An antibody Fv against a B3 domain-containing protein from Corchorus olitorius

The starting design is an antibody Fv that sits across a helix of this plant protein, the loop following it, and a nearby patch of strands and loops. All structures and outcomes here are computed, so each change in binding is a prediction rather than a measurement.

Target: MPENFRKCIEELGGIDINLVMHKVIYDTDLSKTHSRLSMTIKKFLNKFFSDDEERKFMRDKESKEVKLVEPCLRVSKVNMTSWLIGGSDAFVFNNQWNQIVVNNPDTLKTMAIFQIWSFWVPRQLEKPDLGFALIKVGDVPDKESDVKS

Starting design: VH: DVQLQESGPSLVKPSQTLSLTCSVTGDSITSARRSWIRKFPGNRLEYMGYVDFDGDTSYNPSLKSRISITRDTSKNQYYLDLNSVTTEDTATYYCANVFSRYWGQGTLVTVSA VL: DIVLTQSPATLSVTPGNSVSLSCRASQSVSKNLHWYQQKSHESPRLLIKFANELESGIPSRFSGSGSGTDFTLSINSVETEDFGMYFCQQLNRYSITFGGGTKLEIK

Binder residues are marked HC (heavy chain) or LC (light chain) and numbered sequentially along each chain. Unmarked residues belong to the target. HC CDR-H3 meets the acidic E10 and E11 of the helix, while CDR-H2 faces the basic K67, K77 and R123. The LC reaches R6, E10, I15, D16 and the stretch from W120 to P128. Each trial alters the parent, the best design so far.

The first trial is LC S30->R/LC L91->M. The serine has no stable contact, and the leucine rests on P122. The pair is predicted to strengthen binding and becomes the parent. LC R30 forms a salt bridge with D16, and LC M91 touches G13 and I15 as well as P122. Added charge pairing and the reach of a flexible, unbranched side chain may both help.

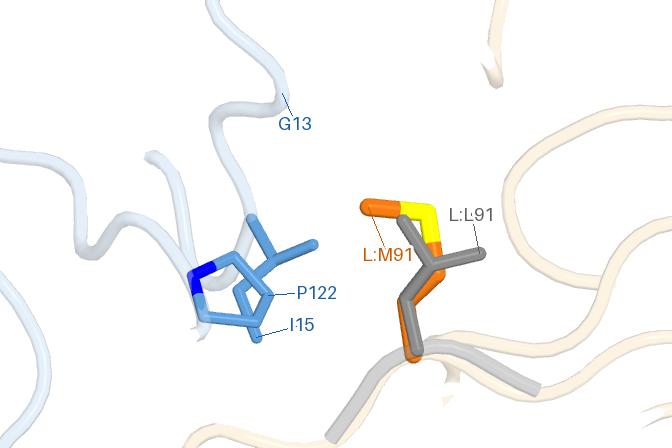
LC L91->M beside G13, I15 and P122, with the old side chain gray, the new one orange and target residues blue. These views use one predicted model apiece and draw its polar contacts as dashes; the text goes by what most predictions agree on, which may be fewer bonds.

In HC S58->L/HC Y59->R/LC N32->H, the serine hydrogen-bonds to the Q124 backbone, the tyrosine grazes Q124, and the asparagine touches I15 and bonds to D16. Binding is predicted to weaken greatly. The histidine keeps both contacts, but leucine can only pack against Q124, and the arginine finds no partner. Neighboring links to R123 and E126 also vanish, suggesting that this edge of the interface shifts.

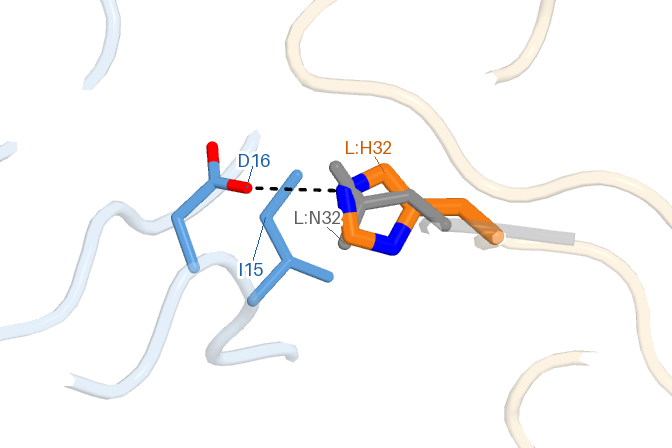
LC N32->H beside I15 and D16.

HC D54->W/LC M91->L replaces an aspartate paired with K77 and the methionine spanning G13, I15 and P122. The trial is predicted to weaken binding. Tryptophan spreads over K67, V75, S76 and K77 but gives up the salt bridge, while leucine misses G13. Broader packing may be a poor exchange for charge beside these lysines, though the reversion could also contribute.

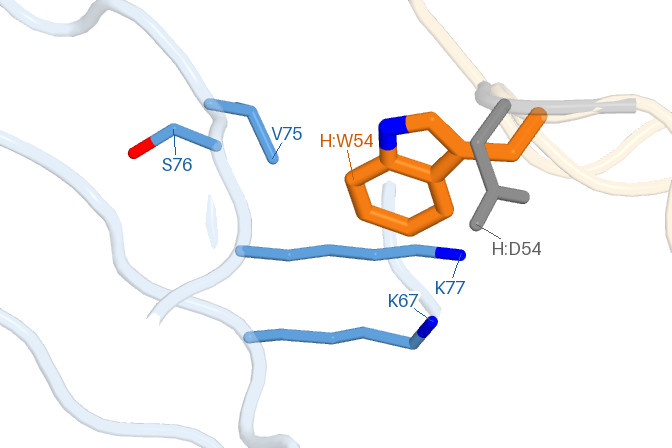
HC D54->W beside K67, V75, S76 and K77.

Next comes HC T57->L/LC K49->T/LC I96->Y. The threonine and isoleucine make backbone hydrogen bonds to R123 and Q124 respectively, the isoleucine also touches P122, and the lysine pairs with E10. The prediction is much weaker binding. No reliable pose emerges, so the contacts cannot explain the result.

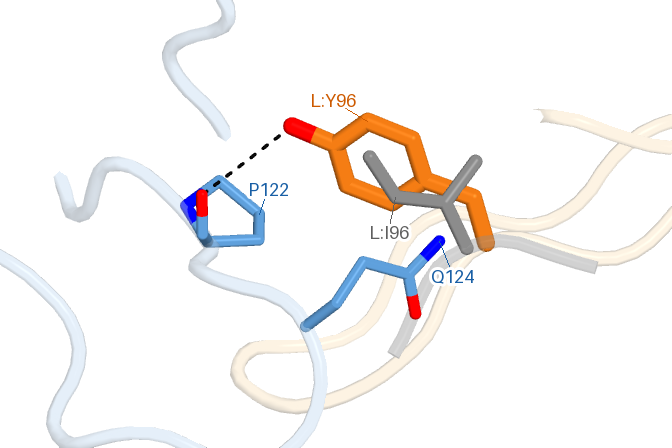
LC I96->Y near P122 and Q124.

In HC R33->V/HC D56->E/HC F99->S, the arginine contacts E11, V121 and P122 but lies near the like-charged K67. The aspartate pairs with R123, and the phenylalanine leans on E10. Together the substitutions are predicted to strengthen binding, and all are carried forward. Valine keeps the backbone bond to E11 and packs on L12, serine hydrogen-bonds to E11, and the glutamate only brushes R123. Relief of repulsion and a new donor for E11 plausibly outweigh the lost contacts.

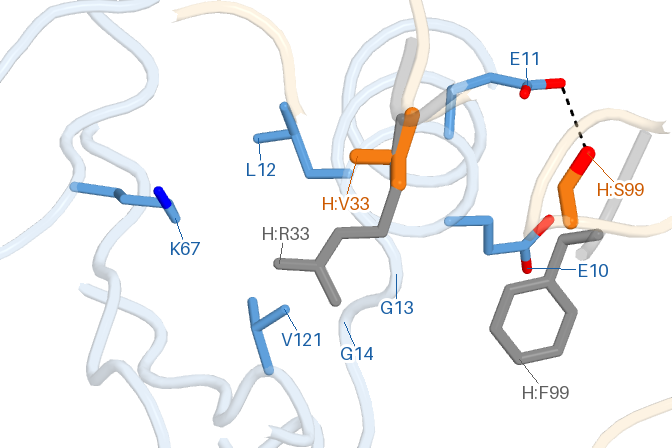
HC R33->V/HC F99->S with E10, E11, L12, K67 and V121.

LC N32->R/LC R93->I/LC Y94->S changes an asparagine bonded to D16, an arginine that pairs with D16 and packs on W120 and P128, and a tyrosine lying on E126 and P128. Predicted binding weakens sharply. LC R32 supplies a salt bridge to D16, but the asparagine's hydrogen bonds, the W120 contact and the tyrosine's packing disappear. Relocating the charge apparently does not make up for these losses.

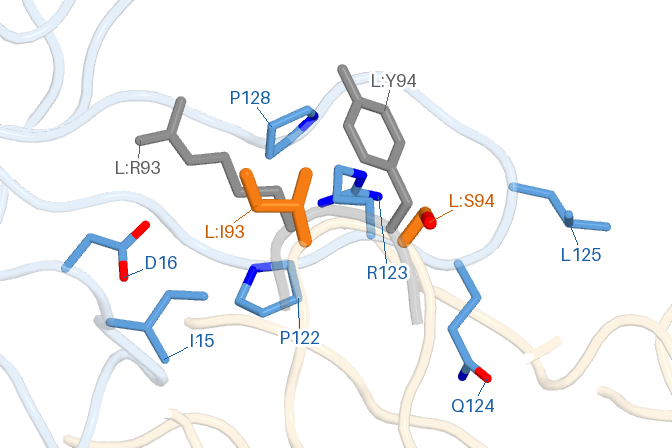
LC R93->I/LC Y94->S with D16, R123, L125 and P128.

Two tyrosines change in HC Y59->Q/LC Y94->I, the first skimming Q124, the second covering E126 and P128 and bonding to L125 through its backbone. Predicted binding is essentially unchanged, and the parent stays. Glutamine still skims Q124, and isoleucine retains only the backbone bond, so neither ring seems essential.

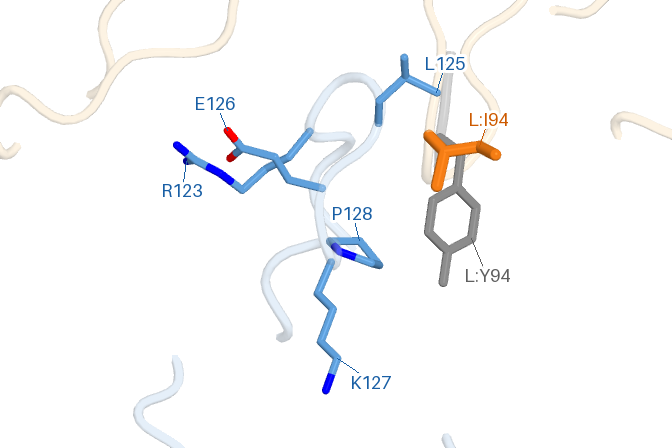
LC Y94->I beside L125, E126 and P128.

HC D52->P/LC E53->R/LC Y94->E alters the same LC tyrosine, an aspartate paired with K67 and R123, and a glutamate paired with R6. This combination is predicted to weaken binding severely. Proline makes no lasting contact, the arginine gains E10 but faces the like-charged R6, and LC E94 loses the bond to L125. Forfeiting the original salt bridges and that backbone anchor probably accounts for the drop.

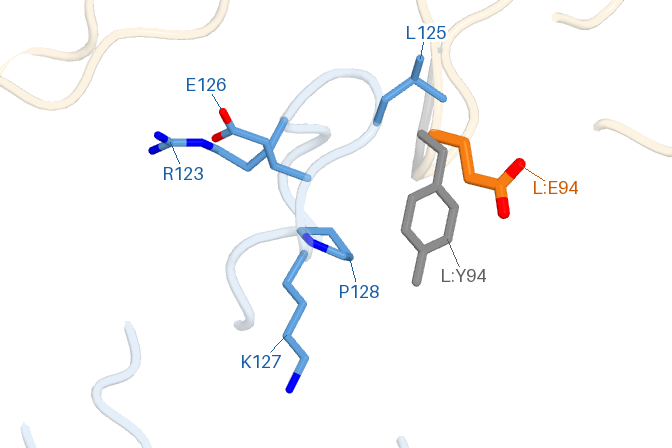
LC Y94->E beside L125, E126 and P128.

In HC S31->D/LC R93->L/LC Y94->F, the serine hardly reaches E11, the arginine holds D16 and the R123 backbone, and the tyrosine lies along the L125 loop. Weaker binding is predicted. The aspartate remains peripheral, and phenylalanine keeps L125 and P128. Leucine packs on I15, W120 and P128 but loses both polar links, which may be the main cost.

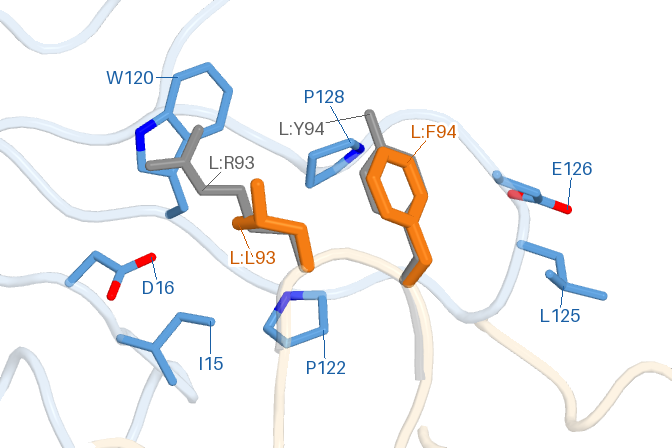
LC R93->L/LC Y94->F with I15, D16, W120, L125 and P128.

HC A32->G/HC R101->Y/LC R30->S removes an alanine touching E11 and two arginines, the first paired with E10 and E11, the second with D16. The set is predicted to weaken binding. Tyrosine merely packs on E10, the small replacements scarcely reach the target, and HC N97 and HC S99 lose their bonds to E11. The acidic residues likely miss their positive partners.

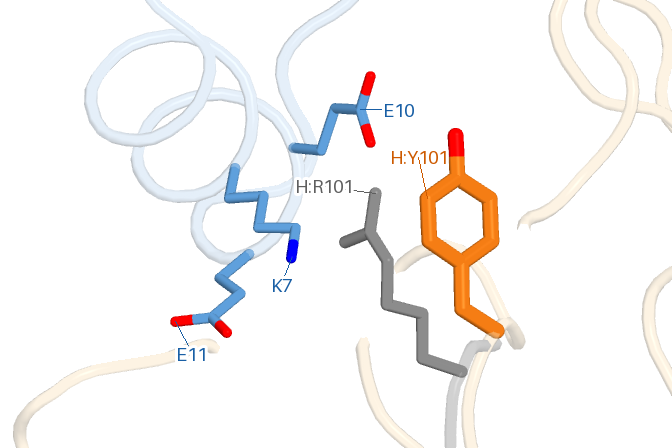
HC R101->Y beside K7, E10 and E11.

LC F50->Y/LC M91->W/LC R93->Y replaces a phenylalanine on R6, E10 and I15, the methionine on I15 and P122, and the arginine paired with D16. Binding is expected to weaken markedly. The new rings hydrogen-bond to the G14 backbone, the G13 backbone and D16 respectively, but the salt bridge goes, as does the bond from LC N32 to the D16 backbone. Crowding may add to the cost of the lost charge.

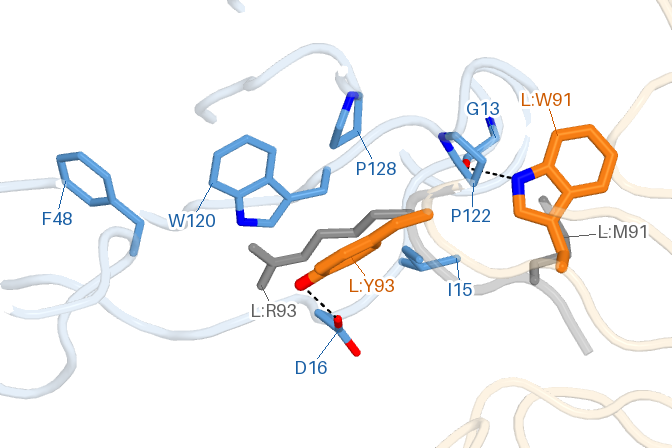
LC M91->W/LC R93->Y with G13, I15, D16, W120 and P122.

With HC V98->S/HC R101->W/LC R93->Y, the old valine rests on G13 and the arginines engage E10, E11 and D16. A large weakening is predicted. Serine barely reaches G13, tryptophan has no settled contact, and tyrosine again offers D16 a hydrogen bond in place of a salt bridge. HC N97 and HC S99 again release E11, suggesting that HC R101 helps organize this polar cluster.

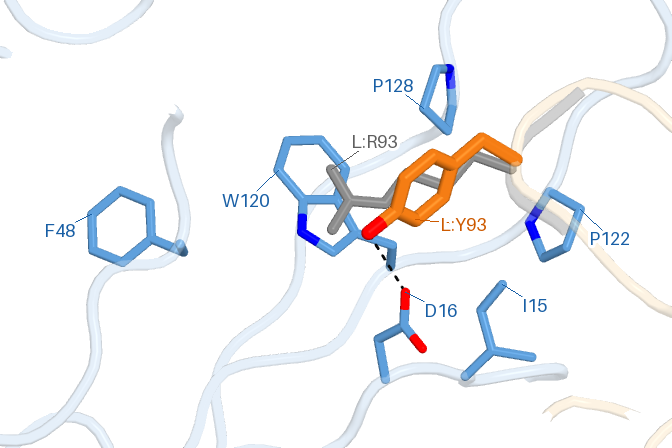
LC R93->Y beside I15, D16, W120 and P128.

In HC V98->I/HC S100->G/LC N92->S, the valine touches G13, the serine has no steady partner, and the asparagine grazes I15 and P122. The trial is predicted to strengthen binding and becomes the parent. The replacements make much the same contacts, while LC M91 regains G13 and HC S99 leaves E10. The loops may settle better, but the contacts give no clear explanation.

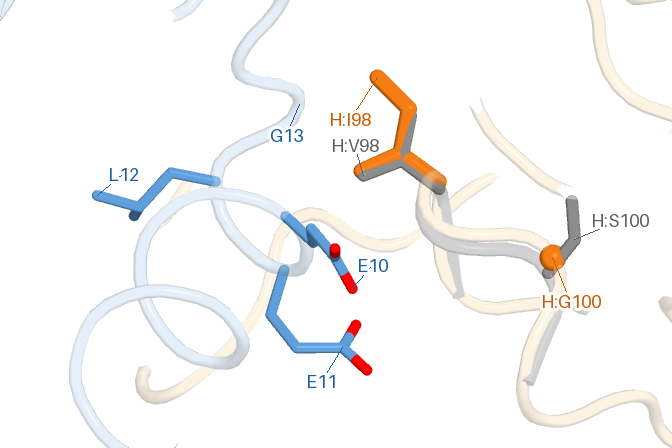
HC V98->I/HC S100->G near E10, E11, L12 and G13.

HC T57->N/LC F50->R exchanges a threonine whose backbone bonds to R123 and the phenylalanine on R6, E10 and I15. No appreciable change in binding is predicted, so the parent stands. Asparagine preserves the backbone bond. Arginine gains a salt bridge to E10, perhaps offset by lost packing and repulsion from R6.

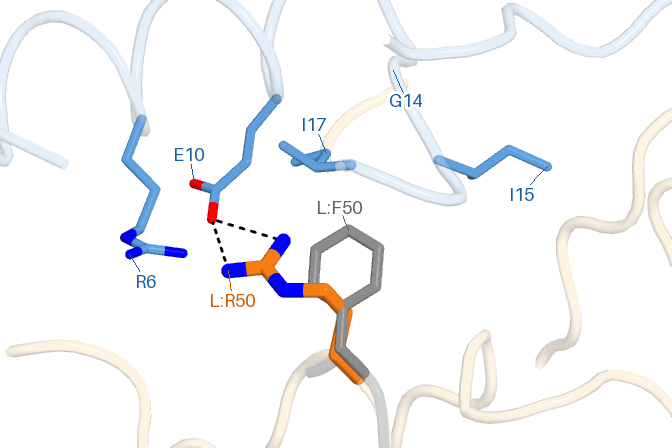
LC F50->R beside R6, E10 and I15.

The best design carries HC R33->V/HC D56->E/HC V98->I/HC F99->S/HC S100->G and LC S30->R/LC L91->M/LC N92->S. It is predicted to bind far more strongly than the start, with a confidently modelled interface in which HC E56 pairs with K77 and R123.

Final design: VH: DVQLQESGPSLVKPSQTLSLTCSVTGDSITSAVRSWIRKFPGNRLEYMGYVDFDGETSYNPSLKSRISITRDTSKNQYYLDLNSVTTEDTATYYCANISGRYWGQGTLVTVSA VL: DIVLTQSPATLSVTPGNSVSLSCRASQSVRKNLHWYQQKSHESPRLLIKFANELESGIPSRFSGSGSGTDFTLSINSVETEDFGMYFCQQMSRYSITFGGGTKLEIK

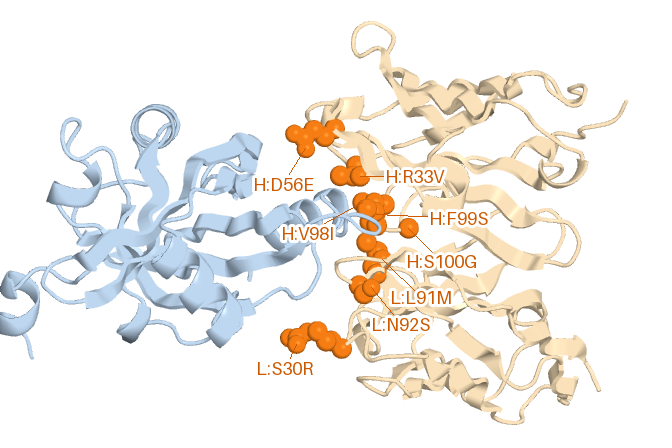
The final complex, with the target pale blue, the binder pale orange and side chains that differ from the start as orange spheres.

Because the substitutions came in groups, individual preferences remain inferences. The predictions favor matched charge: HC R101 and LC K49 at the acidic helix, LC R30 and LC R93 at D16, LC E53 at R6, and acids at HC 52, 54 and 56 facing K67, K77 and R123. They favor small polar donors at HC 97 and 99 for E11, at HC 58 for Q124 and at LC 32 for D16. Aliphatic side chains at HC 33, HC 98 and LC 91 suit L12, G13, I15 and P122. LC 50 and LC 94 appear more tolerant, the latter as long as its backbone bond to L125 survives. The predictions argue against trading salt bridges for hydrophobic or aromatic bulk, and against placing a positive charge beside K67.